# Mutations at the interface between a minibinder and a Tindallia thioredoxin

## The starting complex

The starting design is a 94-residue minibinder that lies along an exposed strand of a thioredoxin from Tindallia. All structures and binding effects described here are computed, and none has been measured.

Target sequence: MIKINTMKMWEACIEKQRIAMLYIGVTSCNVCHAMKPKIEKEMEKDPKVGIFEVNLDEIPEISGKHLVFAVPTLILFCQGKEIYRASRFIDIKELGMRLKVEVER

Starting binder sequence: MPDARIFLDLKKGSISMFVNPDSEEGEALKILSAYLDEIFDLAEEEELSPKEIKSAVLDFLKLFVKEHPGYKVLKEALKDFEKQDGDTIDIEIN

Predicted structure:
Amino acid sequence: MIKINTMKMWEACIEKQRIAMLYIGVTSCNVCHAMKPKIEKEMEKDPKVGIFEVNLDEIPEISGKHLVFAVPTLILFCQGKEIYRASRFIDIKELGMRLKVEVER
Amino acid sequence: MPDARIFLDLKKGSISMFVNPDSEEGEALKILSAYLDEIFDLAEEEELSPKEIKSAVLDFLKLFVKEHPGYKVLKEALKDFEKQDGDTIDIEIN
């Protein structure tokens, strides 16, 4: 995953990708840390998807920008528009099926 | 393809949503997702059962639809949610 350090960086990254994934967590979130390697393994199947991560401790503005109030949260964007989100627990099978649909579209 | 779809796993306490980017329903569903996250936070703190969580979600949806009567989609989602049993809820909006 590419770490997003500023809102300007995020705005630039989402503009460049047809399909972007944003993984949102905080430093103290053990579930976030446990889920990350599982998400990365699933995303290897779709190398054309841009995969990004944000720590809300570092960029709290993401919470208001994307209406994120729980961690972990995963959001998929297509051409800058949100098409999928999951929070608190990420179902890897559901994520994979959603990605397959969007990649093949 | 549906305009939107909401998945709730009451046992795991997870929420996922699909939104058709061409649909007008996206903002309402994002707001709903934020409130559902708050309900699951309280459920975890209070150690609520899946049935108690379902009851809390239902009570919230009734209030949300009352406050936003122009959202026909949410009114139909409430009817579907009331009909569903078990530990997972799947609401499709067309």
């Amino acid at each position: 995953m590419i770490k997003i350090n500023t809102m300007k960086m995020w705005e630039a990254c989402i503009e460049k990708q047809r399909i972007a994934m944003l993984y949102i967590g905080v430093t103290s979130c053990n579930v976030c840390h446990a889920m990350k390697p599982k998400i990365e393994k699933e995303m290897e199947k779709d190398p054309k998807v841009g995969i990004f991560e944000v720590n809300l401790d570092e960029i709290p503005e993401i919470s208001g920008k994307h209406l994120v109030f729980a961690v972990p949260t995963l959001i998929l964007f297509c051409q800058g528009k949100e098409i999928y989100r999951a929070s608190r627990f990420i179902d890897i099978k559901e994520l994979g099926m959603r990605l397959k649909v969007e990649v093949e579209r | 393809m549906p305009d939107a779809r909401i998945f709730l796993d009451l046992k795991k306490g997870s929420i996922s949503m699909f939104v058709n980017p061409d649909s007008e329903e996206g903002e309402a569903l994002k707001i709903l997702s934020a409130y559902l996250d708050e309900i699951f936070d309280l459920a975890e703190e209070e150690e609520l059962s899946p049935k108690e969580i379902k009851s809390a979600v239902l009570d919230f949806l009734k209030l949300f639809v009352k406050e936003h009567p122009g959202y026909k989609v949410l009114k139909e989602a409430l009817k579907d949610f009331e009909k569903q049993d078990g530990d997972t809820i799947d609401i499709e909006i067309n």

The binder's second strand pairs with the target, with I15, M17 and V19 making backbone hydrogen bonds to target S87, R85 and I83. Nearby, binder K12 and S14 rest on target F89, S16 hydrogen-bonds to target E94, and F18 lies against target R98. The binder's first helix runs alongside: K30 forms a salt bridge with target E82, A34 and D37 meet the target loop at F69 and A70, and F40, D41 and E44 gather around target R88.

Each round is built on, and compared with, the best design so far, called the baseline. Mutations always refer to the binder.

## The first helix and the paired strand

In round 1, E44Q leaves predicted affinity essentially unchanged and is not kept. Glutamine gives up the salt bridge to target R88 and only grazes that residue. This ion pair appears dispensable, perhaps because binder D41 also offers the arginine a negative charge.

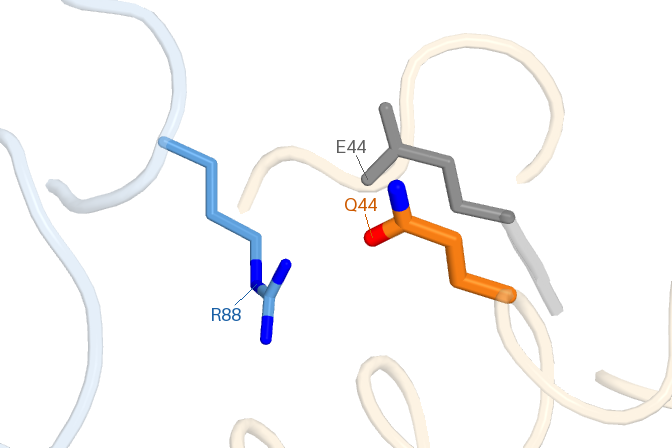
E44Q beside target R88, with the old side chain in gray, the new one in orange and target residues in blue. Here and below, any dashes link polar atoms that lie close in one sampled model; only those that persist from model to model count as bonds in the text.

Round 2 introduces A34S/F40V, which is predicted to weaken binding. Baseline A34 sits against target F69 and F40 against target R88, but the variant cannot be placed reliably. A hydroxyl may suit the aromatic neighbor poorly, or valine may be too short to cover the arginine.

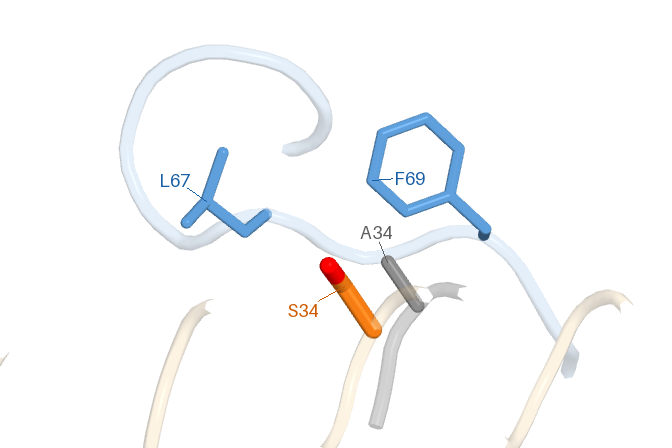
A34S with target L67 and F69.

Predicted affinity is lower for I15V/K30S in round 3, and its binding geometry is uncertain. Valine could in principle keep the backbone bond to target S87, whereas serine has neither the reach nor the charge of K30 at target E82. Either mutation could be responsible.

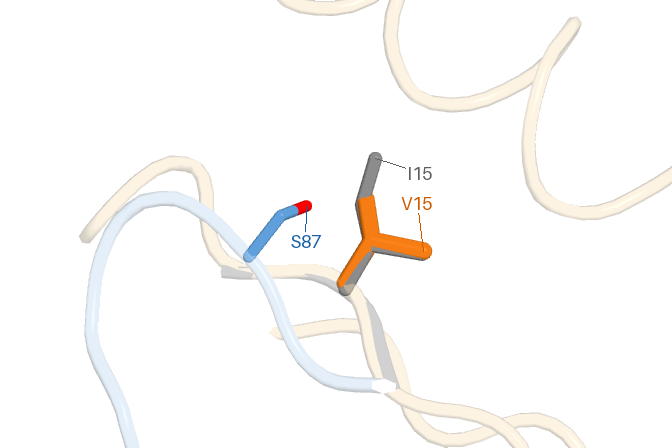
I15V with target S87.

F18Y/G26R, in round 4, is expected to enhance affinity and becomes the baseline. Tyrosine stays against target R98, as phenylalanine did. Where glycine made no steady contact, R26 lies along target K81 and E82 and hydrogen-bonds to the E82 backbone, while binder K30 loses its salt bridge to E82. The arginine's reach is a plausible source of the gain, although the tyrosine may contribute.

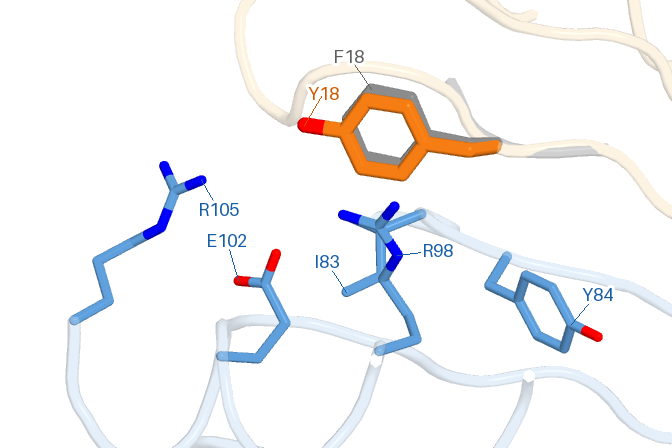
F18Y with target I83, Y84, R98, E102 and R105.

Round 5 tests F40L alone, with no appreciable change in predicted affinity, and the baseline stands. Leucine leans on target R88 as phenylalanine does, suggesting that this contact does not require an aromatic ring.

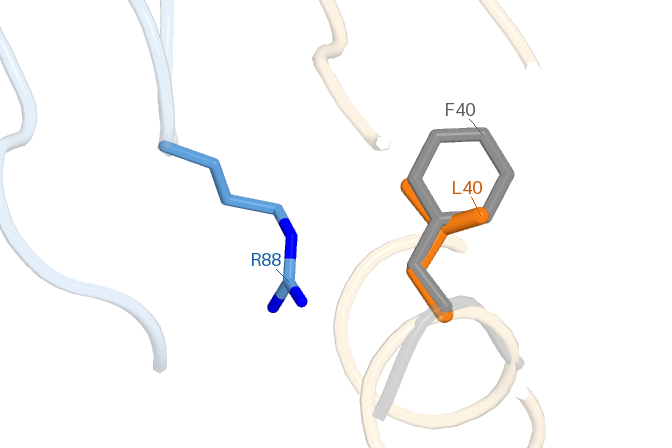
F40L with target R88.

In round 6, K30L/S33D is predicted to weaken binding greatly. In the baseline, K30 lies against target E82 and S33 brushes target R85, while the variant has no dependable placement. Removing a positive charge and adding a negative one may be unfavorable near E82, despite the neighboring arginine.

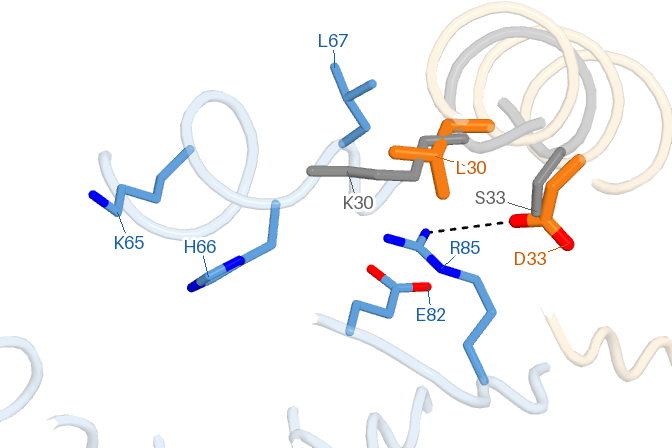
K30L/S33D with target K65, H66, L67, E82 and R85.

Predicted affinity falls sharply with F40M/D41V/E44Y in round 7. All three positions originally contact target R88, and no trustworthy arrangement emerges for their replacements. Unlike E44Q, this combination leaves the arginine with neither of its acidic partners, which may explain the difference.

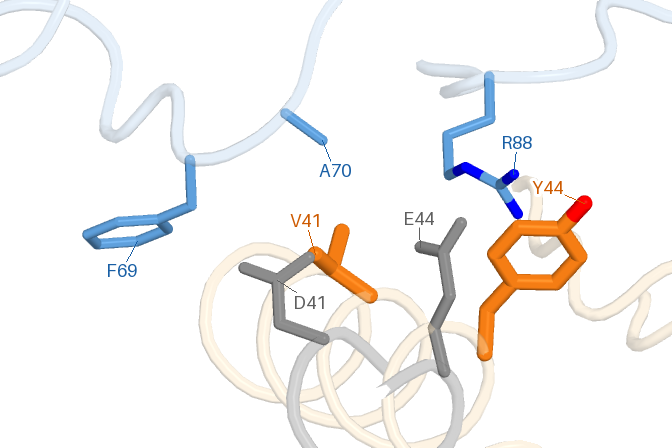
D41V/E44Y with target F69, A70 and R88.

Round 8 combines M17I/P21D/E44W and is expected to reduce affinity severely. The original residues supply backbone pairing with target R85, packing against target I83 and a salt bridge to target R88, respectively. The new complex is too uncertain to show which mutation matters, although aspartate seems a poor partner for nonpolar I83.

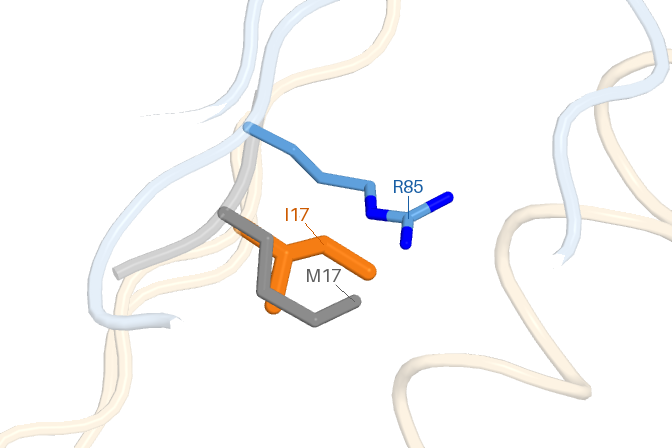
M17I with target R85.

## The helix face at the F69 loop

E38L, in round 9, is predicted to strengthen binding and is carried forward. The glutamate has no steady target contact, whereas leucine settles against target F69. A nonpolar side chain probably suits the surroundings of this ring better than a carboxylate.

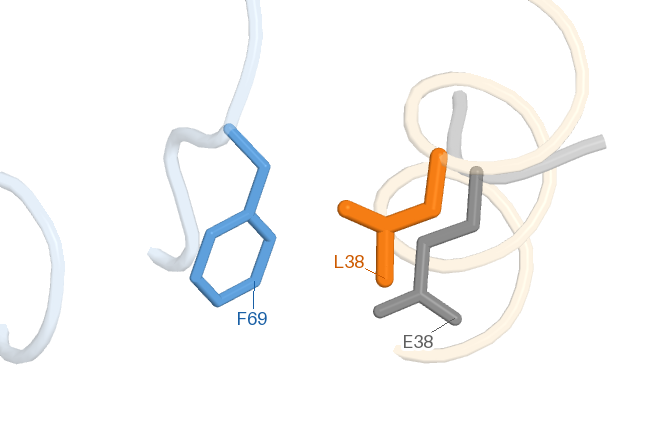
E38L with target F69.

In round 10, predicted affinity is much higher with D37A, which joins the baseline. Aspartate presses against target A70 and hydrogen-bonds to target S87, while alanine only skims A70, S87 and R88. Other contacts shift: binder A34 gains target L67 and Y35 gains target F69, while L38 leaves F69 and R26 stops packing against target E82. The likely inference is that burying the carboxylate costs more than its hydrogen bond returns, and that a smaller residue lets the helix seat better.

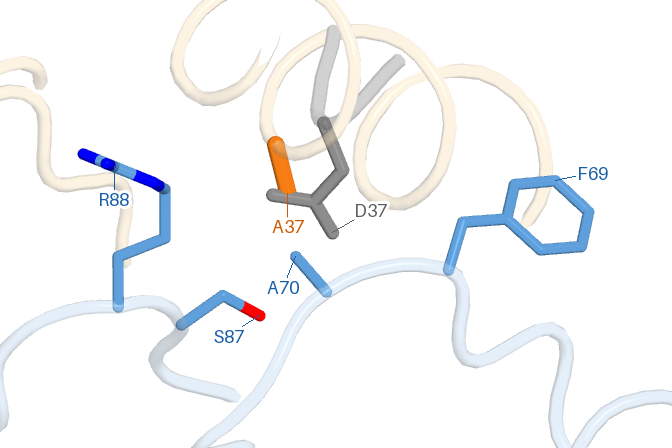
D37A with target F69, A70, S87 and R88.

## The strand ends and the R88 patch

Round 11 brings K12M/F40R, which is predicted to weaken binding substantially. Baseline K12 rests on target F89 and F40 on target R88, but the variant's position is unresolved. Repulsion between the new arginine and R88 is plausible, though K12M is not tested separately.

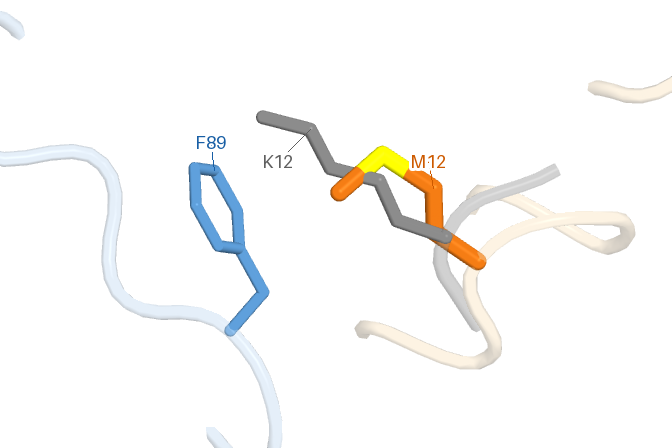
K12M with target F89.

With M17R/P21L/F40L in round 12, predicted affinity is far lower. R17 keeps the backbone pairing and gains a salt bridge to target E82, but both it and binder K30 now sit close to positively charged target R85. L21 extends the proline's I83 contact to target C78 and K81, and L40 stays on target R88. Since F40L was neutral earlier, suspicion falls on the other mutations, with crowded positive charge possibly outweighing the added contacts.

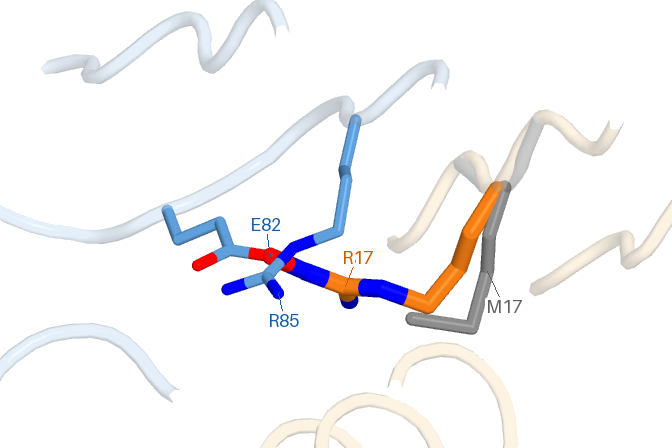
M17R with target E82 and R85.

E27V/Y35L/D41S is expected to reduce affinity markedly in round 13. Position 27 loses its glancing contact with target L67, position 35 leaves target F69, and serine cannot maintain the salt bridge to target R88. Binder K30 regains its salt bridge to target E82, but this apparently fails to offset the losses along the helix.

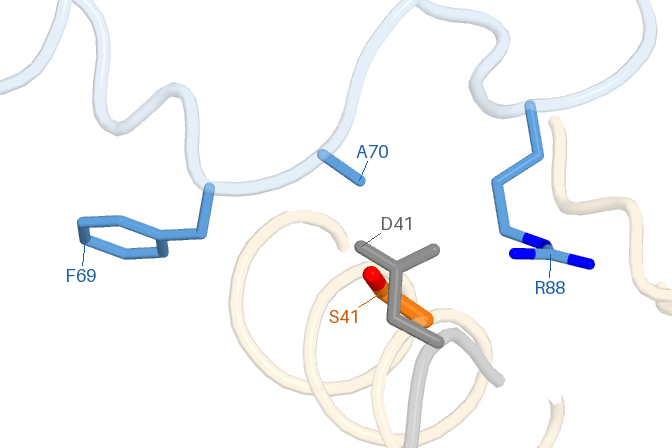
D41S with target F69, A70 and R88.

Round 14 tests S14M/D41A, and predicted affinity is much lower. Methionine retains the serine's contact with target F89, and binder L38 returns to target F69. However, alanine forfeits the salt bridge to target R88, and binder F40 also slips off that arginine. Every replacement of D41 so far accompanies a large predicted loss, which points to its charge, although it is never mutated alone.

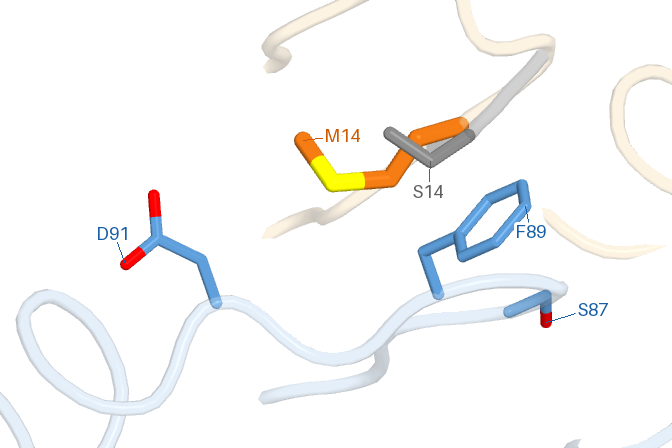
S14M with target S87, F89 and D91.

## The contacts at I83 and L67

In round 15, V19I/Y35F is predicted to weaken binding. Isoleucine preserves the backbone bond to target I83 and adds packing there, while phenylalanine remains on target F69. These contacts do not explain the decline.

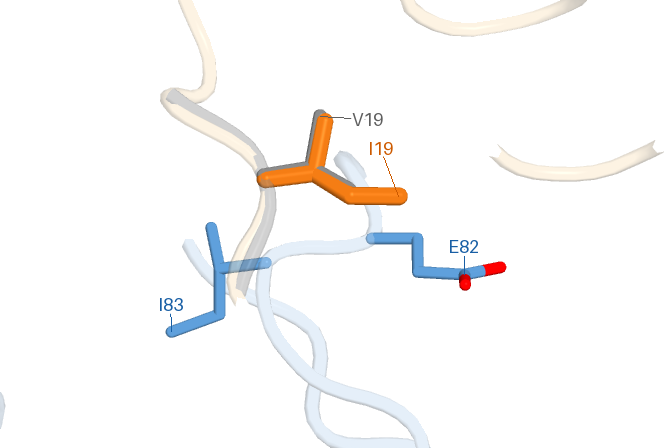
V19I with target E82 and I83.

Round 16 introduces V19L/F40L/K54R, which is expected to enhance affinity and becomes the baseline. L19 keeps the backbone bond and adds side-chain contact with target E82 and I83. L40 stays on target R88, and position 54, in the second helix, has no steady target contact before or after. Along the strand, binder M17 now nestles against target R85, and Y18 against target Y84 and E94. Leucine at 19 may improve the strand's fit, but its effect is not isolated.

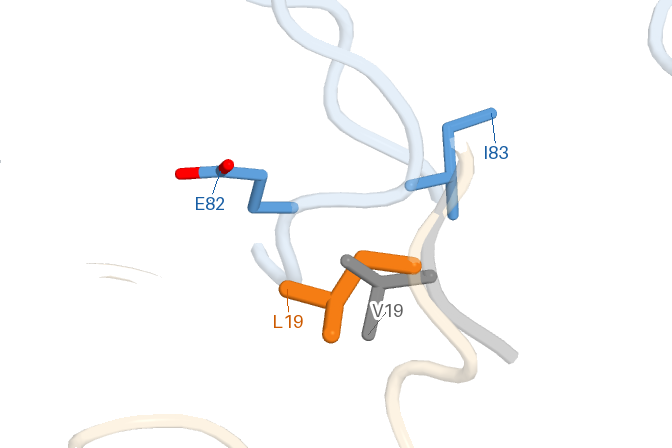
V19L with target E82 and I83.

Predicted affinity is about the same with I31E in round 17, so it is not adopted. Glutamate makes only marginal contact with target L67, where isoleucine packed. Binder K30 also leaves L67, while I15 gains packing on target S87. The nonpolar contact at position 31 therefore seems to be replaceable.

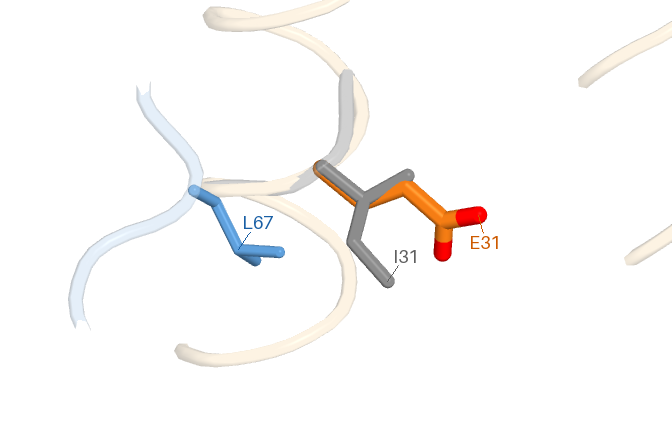
I31E with target L67.

## The resulting interface

The best design comes from round 16 and carries F18Y/V19L/G26R/D37A/E38L/F40L/K54R. Its predicted affinity is far higher than that of the starting design, and its interface is modelled with confidence.

Final binder sequence: MPDARIFLDLKKGSISMYLNPDSEEREALKILSAYLALILDLAEEEELSPKEIRSAVLDFLKLFVKEHPGYKVLKEALKDFEKQDGDTIDIEIN

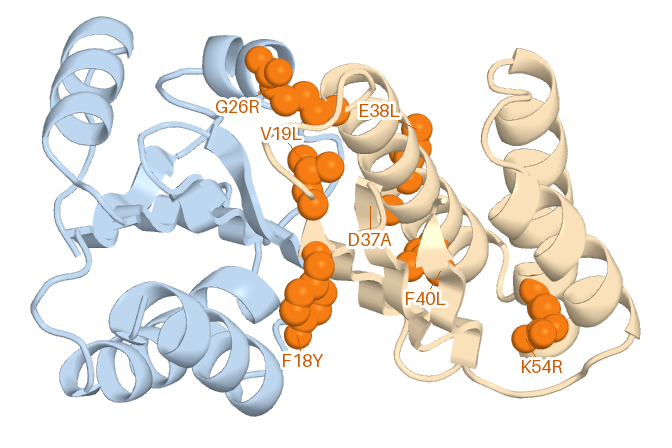
The whole final complex, with the target in pale blue, the binder in pale orange and side chains that differ from the start as orange spheres.

The predictions favor a binder strand that pairs through positions 15, 17 and 19 with target S87, R85 and I83. In the best design, M17, Y18 and L19 add broad, uncharged packing, K12 and S14 cover target F89, and D22 forms a salt bridge with target K81.

On the helix, the clearest preference is for small, nonpolar alanine over aspartate at 37, with A34 and Y35 against the target's L67 and F69 loop. Leucine is favored over glutamate at 38, although neither L38 nor R26 keeps a steady target contact in the final model. At target R88, the predictions favor an acid at 41 beside leucine or phenylalanine at 40. Positions 31 and 44 are more tolerant.

The changes to avoid, each inferred from combined mutations, are removing the charge of D41, replacing K30 or Y35, and adding positive charge beside target R85 or R88.